Mutating a minibinder against a cyanobacterial salt stress protein

The target was an Slr1339 family salt stress protein from an unclassified Microcoleus.

Target sequence: MESIDRLLAELRAEYQESQKKSAELKSQQRVQAEPSLPAIETSGKNLDLDNFDRDLAQIKAEYQAEDQAEDFAKQERLLAENEAQNKAQKILQQEQQQVEVKTHREKVRQAQVWLKNLSKDSDERFWFDQFAFKYSSRIDAAIDYLQVVNEFD

Starting binder sequence: SKREEIKEKLIKLFGEMDPKTEAIIIHKGPANFDIEELIRLLKISLEEAKKNGDEKIITMIEEILELMQN

Predicted complex (target, then binder):
């Protein structure tokens, strides 16, 4: 939100500077170009030229206003689309996290049952305990052990 | 005893192995008293260690195999 507001302010400042530069250039060109063509058929032409310049300025102002409105509409559509995409991604991540939590709880339950049934005097108990030293919890070790064993079998 | 020596060397070897390979070997070999399967899995692991150039694991596996075959 704040970054888009800064971008819009920067675009407006850049646009205003471009307009100021164009107006200066146009003023210079008008001084140099004025005398060459419009001398032909002049009686209505002075009035038509003043109206033409005002009509041209009106058309340019309408074009600039339409371009600004279109640019704002495009930016709003892109922002809304990006925001909707981000929101959908967050919902998918939340759903995936809930599935991961449920799956992990089932693995914990299965590991607890397996550990309870693991005979204290069995060779598998001995070797599993050696394996489990790499883990911070016996349940986490059992989860990984059973996952590998089930995939291999 | 020879059995205890093999056991101690397996503990050291498993300390150097990745947990996935360790779990497979444990499940198929010593956890089920299948000495022939343990030898087979150790030979497979030896060939993998040779491909990787892991001299420490090569030496450890070769020592265990020597003890098991003599």
């Amino acid at each position: 939100m704040e970054s888009i507001d800064r971008l819009l302010a920067e675009l407006r400042a850049e646009y205003q500077e471009s307009q100021k530069k164009s107006a200066e250039l146009k003023s210079q060109q008008r001084v140099q170009a004025e005398p060459s063509l419009p001398a032909i058929e002049t009686s209505g032409k002075n009035l038509d030229l003043d109206n033409f310049d005002r009509d041209l300025a009106q058309i340019k102002a309408e074009y600039q206003a339409e371009d600004q409105a279109e640019d704002f509409a495009k930016q709003e559509r892109l922002l809304a689309e990006n925001e909707a995409q981000n929101k959908a991604q967050k919902i998918l991540q939340q759903e995936q996290q809930q599935v991961e939590v449920k799956t992990h709880r089932e693995k914990v339950r299965q590991a607890q049952v397996w550990l309870k049934n693991l005979s204290k005097d069995s060779d598998e108990r001995f070797w599993f305990d050696q394996f489990a030293f790499k883990y911070s919890s016996r349940i986490d070790a059992a989860i990984d052990y059973l996952q590998v064993v089930n995939e291999f079998d | 005893s020879k059995r205890e020596e093999i056991k101690e060397k397996l503990i050291k070897l498993f300390g150097e192995m990745d947990p996935k390979t360790e779990a497979i070997i444990i499940h198929k070999g010593p956890a089920n008293f299948d000495i022939e399967e343990l030898i087979r899995l150790l030979k497979i692991s030896l060939e993998e260690a040779k491909k990787n150039g892991d001299e420490k694991i090569i030496t450890m596996i070769e020592e265990i195999l020597e003890l098991m075959q003599n």

Every gain, loss and neutral result below, like every structure, was estimated by computation rather than measured.

1. With alanine in place of Gly15, in the binder's first helix, predicted affinity rose. Either residue only grazed target Lys134, so direct contact explained little. Alanine favors a helix more than glycine does and may have steadied this one. Elsewhere, binder Ala23 gained contact with target Phe131, and binder Lys28 formed a hydrogen bond to the backbone of target Phe152. This mutant became the reference, the design on which further mutations were made and judged.

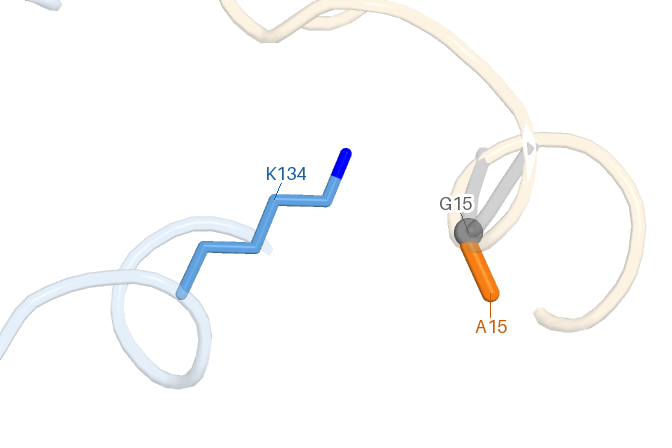
Alanine in place of Gly15 beside target Lys134, with the old residue gray, the new one orange and the target blue. Each close-up shows one of several predicted models, with close polar atoms joined by dashes; some don't hold up in repeat predictions, and the text doesn't count them.

2. Leucine in place of Phe14, together with histidine in place of Glu22, was expected to enhance affinity greatly. Leu14 preserved the packing against target Trp127 and the backbone hydrogen bond to target Lys134. In the second helix, His22 stayed against target Phe131 and traded glutamate's salt bridge with Lys134 for packing and a hydrogen bond. Binder Ile26 also reached Phe131, and binder His27 reached target Tyr145. The pair may have let the helices settle closer on this aromatic surface, though neither mutation was tested alone. Both were carried into the new reference.

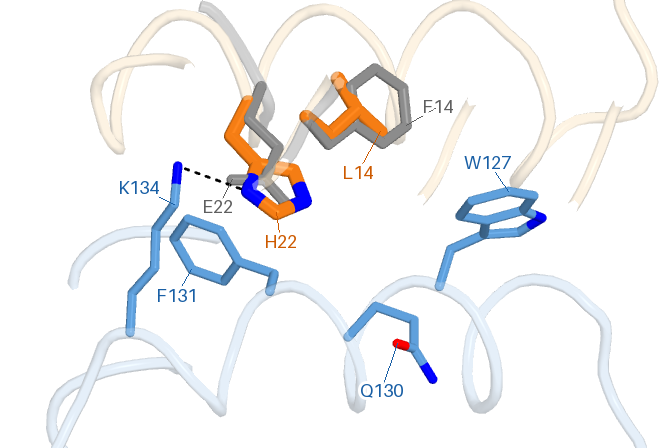
Leucine in place of Phe14 and histidine in place of Glu22, with target Trp127, Gln130, Phe131 and Lys134.

3. With valine in place of Leu14 and methionine in place of Phe33, predicted affinity fell sharply. Val14 kept the backbone hydrogen bond but no longer reached target Trp127, while Met33, in a loop, made firmer contact with target Asp123. Valine is shorter than leucine and less suited to a helix, making it a plausible, though unproven, cause.

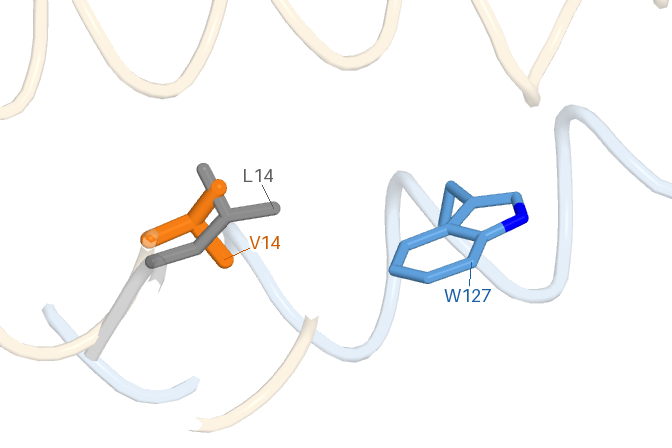
Valine in place of Leu14, with target Trp127.

4. Isoleucine in place of Leu14, combined with valine in place of Ile26, was expected to hurt badly. The mutant could not be placed reliably on the target. In the reference, these two residues together covered target Trp127, Phe131 and Tyr145, so reshaping one and shortening the other may have undermined the hydrophobic center of the interface.

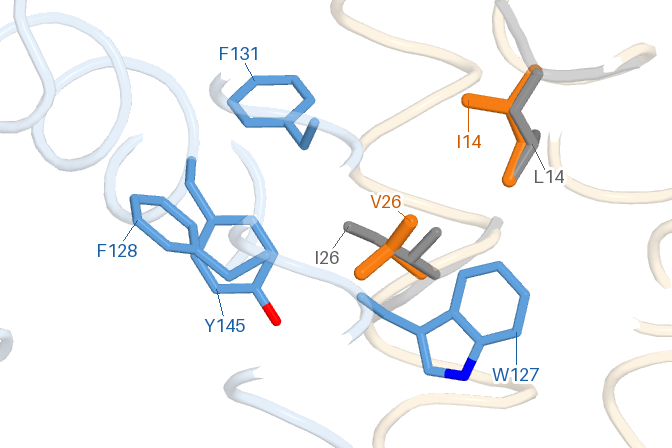
Isoleucine in place of Leu14 and valine in place of Ile26, with target Trp127, Phe128, Phe131 and Tyr145.

5. Isoleucine in place of Ala15 made predicted affinity fall. The larger side chain still only brushed target Lys134. Isoleucine branches next to the backbone and favors helices less than alanine does, so alanine's advantage over both it and glycine suggested that this position mainly supported the helix.

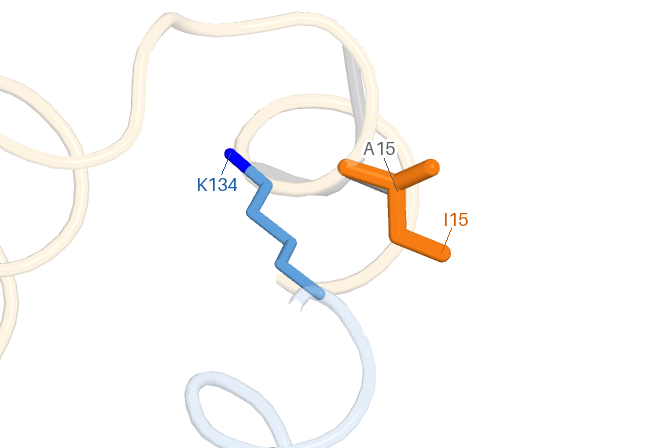
Isoleucine in place of Ala15, with target Lys134.

6. Serine in place of Ala23, in the second helix, was expected to reduce affinity greatly. Alanine's methyl group had nestled among target Phe131, Tyr145 and Val148. Serine made no lasting contact, and the binder adopted a different pose. A hydroxyl is costly to bury without a hydrogen-bond partner, which probably made it a poor match for this nonpolar patch.

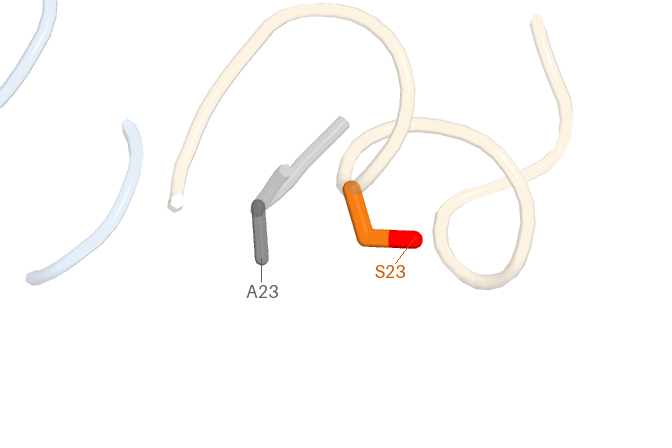
Serine in place of Ala23, with the reference binder superimposed on the mutant's pose.

7. With glutamate in place of Pro19 and lysine in place of Pro30, at opposite ends of the second helix, predicted affinity fell. Glu19 rested against target Lys134 and Tyr135, which proline had only skimmed, and Lys30 retained contact with target Trp127. Binder Ala23 lost target Tyr145. A charged residue may have suited the Trp127 surface poorly, but the contacts gave no clear cause.

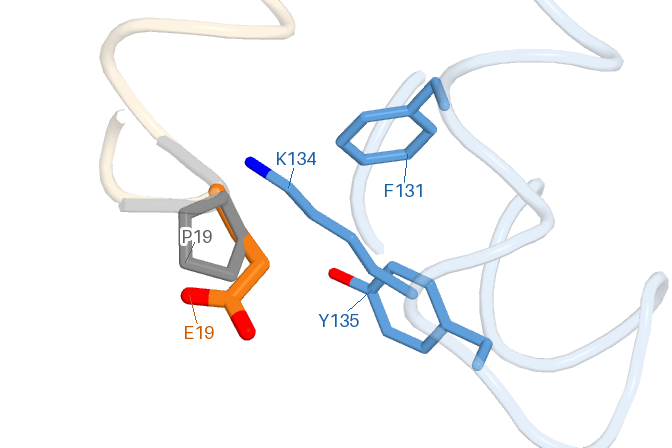
Glutamate in place of Pro19, with target Phe131, Lys134 and Tyr135.

8. Phenylalanine in place of Arg3 and valine in place of Ile24 left predicted affinity about the same. Position 3, in the first helix, had no persistent contact with the target in either form, and Val24 met target Val148 and Phe152 as isoleucine had. Neither mutation was kept.

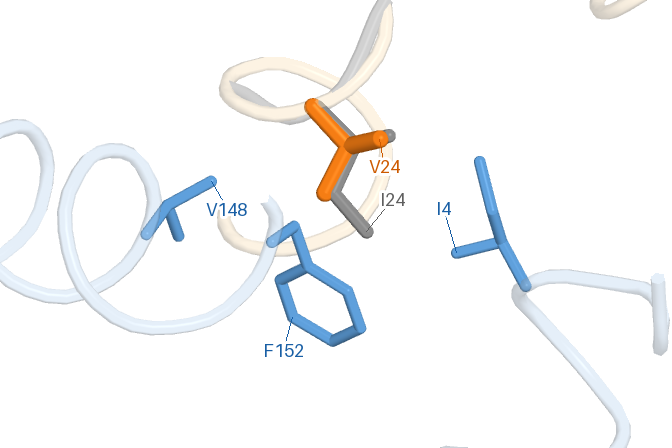
Valine in place of Ile24, with target Ile4, Val148 and Phe152 and the reference binder superimposed on the mutant's pose.

9. Valine in place of Ile24, this time alone, was expected to make little difference. Packing against target Val148 and Phe152 survived, suggesting that isoleucine's extra carbon was dispensable. Binder Ala23 lost target Tyr145 here too, so that loss was not necessarily costly. The reference stayed as it was.

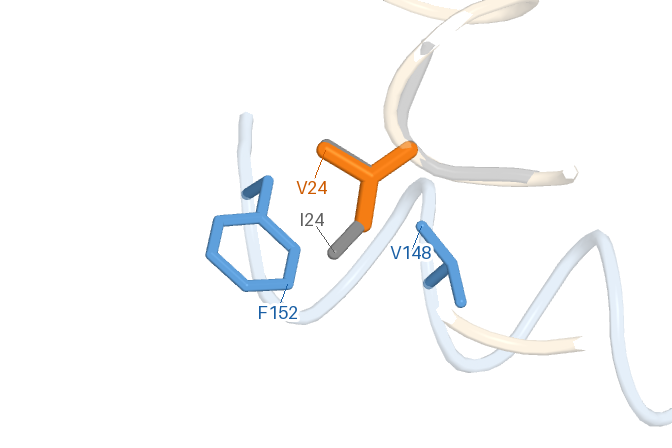
Valine in place of Ile24, with target Val148 and Phe152.

10. For valine in place of Ile24 plus glutamine in place of Lys28, predicted affinity fell steeply. No dependable bound arrangement emerged. Since the valine alone had been neutral, the loss pointed to glutamine, at least in this combination. Lys28 had lain against target Phe152 and hydrogen-bonded to its backbone, a double role that the shorter, uncharged glutamine may have been unable to fill.

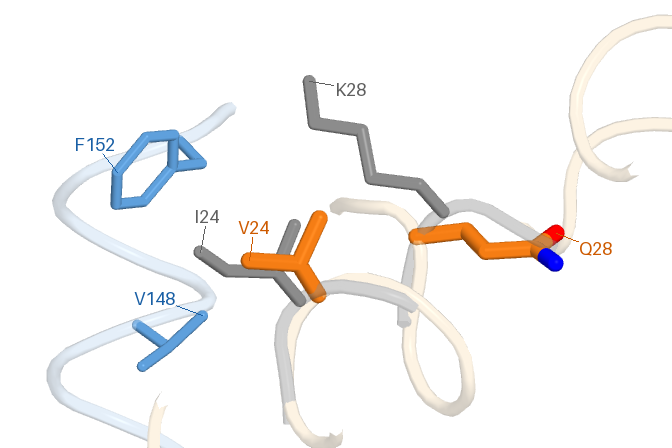
Valine in place of Ile24 and glutamine in place of Lys28, overlaid on the reference pose with target Val148 and Phe152.

11. Valine in place of His27 and phenylalanine in place of Pro30 were together expected to hurt severely. Val27 touched target Tyr145, Val148 and Val149 but could not replace histidine's hydrogen bond to target Asp153. Phe30 stayed on target Trp127, while binder Lys20 lost target Phe152 and binder Ala23 lost Tyr145. The missing polar bond, the bulky ring or both may have been responsible.

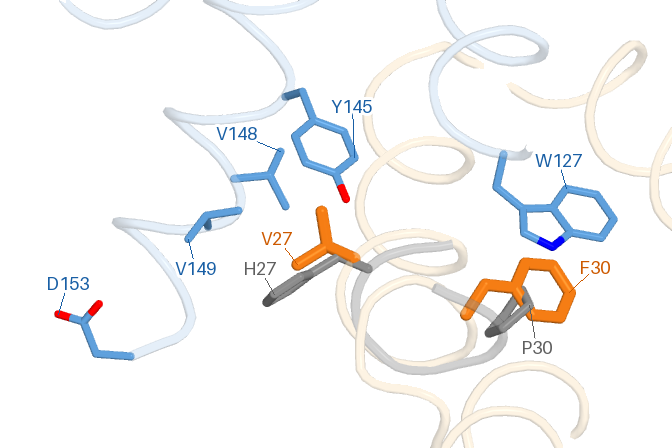
Valine in place of His27 and phenylalanine in place of Pro30, with target Trp127, Tyr145, Val148, Val149 and Asp153.

12. Isoleucine in place of Leu14, paired with asparagine in place of Pro19, brought a large fall in predicted affinity. The modelled complex was too uncertain for its contacts to be read. Pro19 had met the target only lightly, whereas Leu14 had pressed on target Trp127. Branching next to the backbone at position 14 was again a suspect, although it had always come with another mutation.

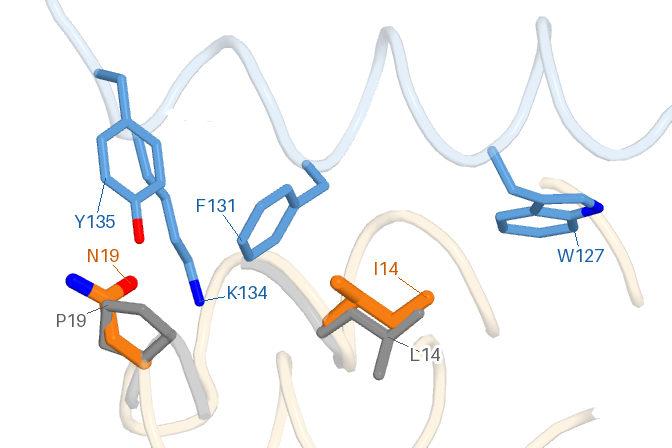
Isoleucine in place of Leu14 and asparagine in place of Pro19, overlaid on the reference pose with target Trp127, Phe131, Lys134 and Tyr135.

13. Leucine in place of Ile24 and leucine in place of Pro30 were expected to enhance affinity. Their target partners were unchanged: Val148 and Phe152 for position 24, and Trp127 for position 30. Binder His27 lost target Tyr145, so the contacts did not explain the gain. Leucine suits a helix better than either original residue and may have steadied the second helix while preserving nonpolar packing. The two mutations, never tested separately, entered the new reference.

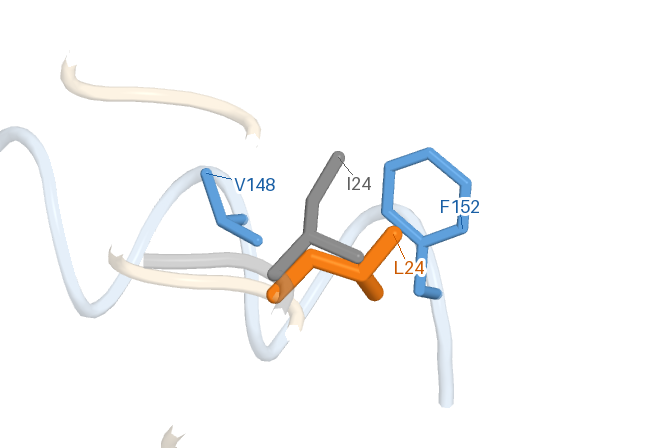
Leucine in place of Ile24, with target Val148 and Phe152.

14. With methionine in place of His22 and phenylalanine in place of Leu30, predicted affinity fell far below that of the reference. Met22 lay against target Gln130, Phe131 and Lys134 but lacked the hydrogen bond to Lys134, while Phe30 remained on target Trp127. Binder Lys28 gained a salt bridge with target Asp153 but stopped packing against target Phe152, and binder Leu24 lost target Val148. As in mutant 11, a lost histidine hydrogen bond coincided with a phenyl ring at position 30, leaving the cause unresolved.

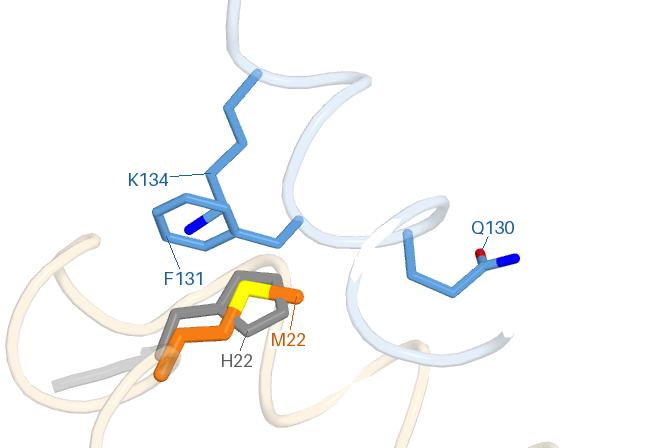
Methionine in place of His22, with target Gln130, Phe131 and Lys134.

15. Methionine in place of Ala23 was expected to reduce affinity sharply. It kept all of alanine's partners and added target Asp144, but its neighbors lost packing: binder Pro19 with target Phe131, binder His22 with target Lys134, and binder Leu24 with target Val148. The long side chain probably propped the helix away from the target. Together with the serine result, this suggested a need for something both small and nonpolar.

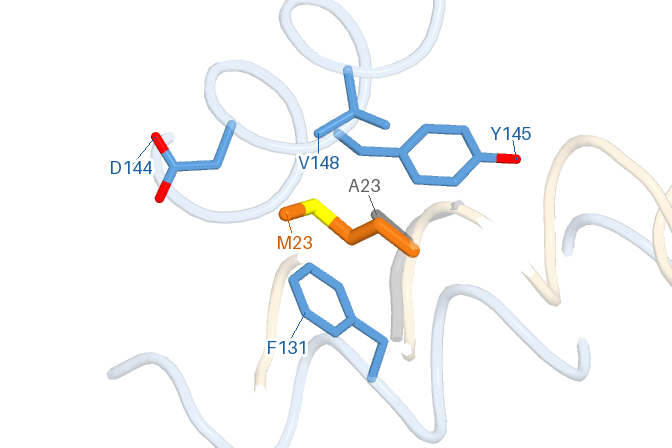
Methionine in place of Ala23, with target Phe131, Asp144, Tyr145 and Val148.

16. Isoleucine in place of Ala23, along with arginine in place of His27, was expected to hurt. Ile23 retained alanine's partners, and Arg27 formed salt bridges with target Glu124 and Asp153. However, binder His22 and Ile26 lost their packing against target Lys134 and Phe131, respectively, and binder Lys28 lost its hydrogen bond to target Phe152. Crowding at position 23 may have outweighed the new charge pairs, though arginine's own effect was unknown.

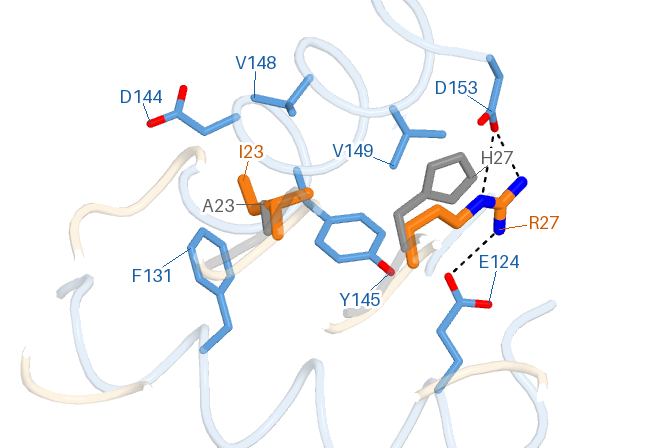
Isoleucine in place of Ala23 and arginine in place of His27, with target Glu124, Phe131, Tyr145, Val148 and Asp153.

17. With leucine in place of Ile11 and tyrosine in place of Lys20, predicted affinity fell. Leu11, in the first helix, kept the contacts with target Phe126, Trp127 and Gln130. Tyr20 leaned on target Val148 and Phe152 but offered target Glu151 a hydrogen bond where lysine had made a salt bridge. Binder Lys28 also lost its bond to the Phe152 backbone. These polar losses may have explained the result, although the leucine could have contributed.

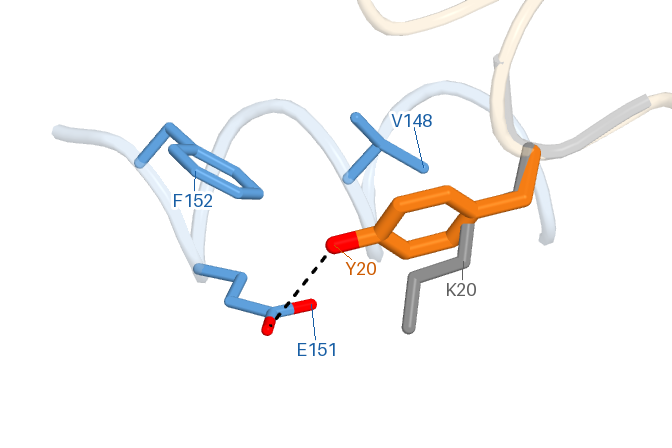
Tyrosine in place of Lys20, with target Val148, Glu151 and Phe152.

The best design was mutant 13, which differed from the start by carrying Leu14, Ala15, His22, Leu24 and Leu30. Its predicted affinity was far above that of the starting binder, and its interface was modelled with confidence.

Final binder sequence: SKREEIKEKLIKLLAEMDPKTHALIIHKGLANFDIEELIRLLKISLEEAKKNGDEKIITMIEEILELMQN

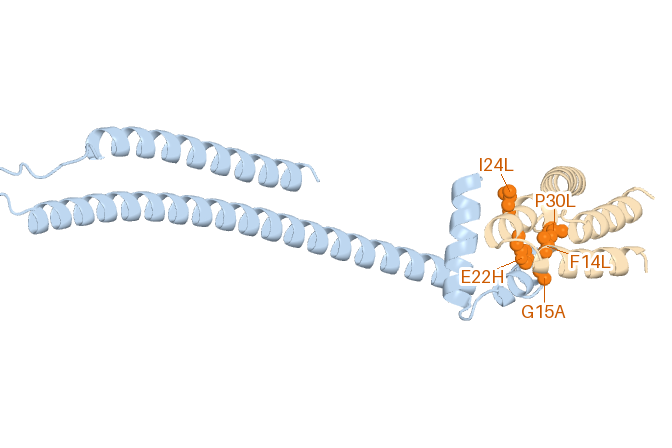
The final complex, with the target pale blue, the binder pale orange and the side chains that differ from the start as orange spheres.

For this target, the predictions favored helices that laid aliphatic side chains against a largely aromatic surface. Binder Lys7, Leu10, Ile11, Leu14, Ile26 and Leu30 gathered around target Trp127, while binder Ala23 fitted against target Phe131, Tyr145 and Val148. Position 24 was served by a medium-sized nonpolar residue facing target Val148 and Phe152, and position 15 by helix-friendly alanine. Around this center, the favored binder residues combined packing with a polar bond: Lys20 to target Glu151, His22 to target Lys134, His27 to target Asp153, and Lys28 to the backbone of target Phe152.

The predictions argued most directly against a polar or large residue at binder position 23 and against glycine or isoleucine at 15. Paired mutations also cautioned against replacing Lys28 and, less certainly, against valine or isoleucine at 14, phenylalanine at 30, and giving up the other polar bonds. Extra contacts at a mutated residue did not ensure higher predicted affinity, particularly when its neighbors lost theirs.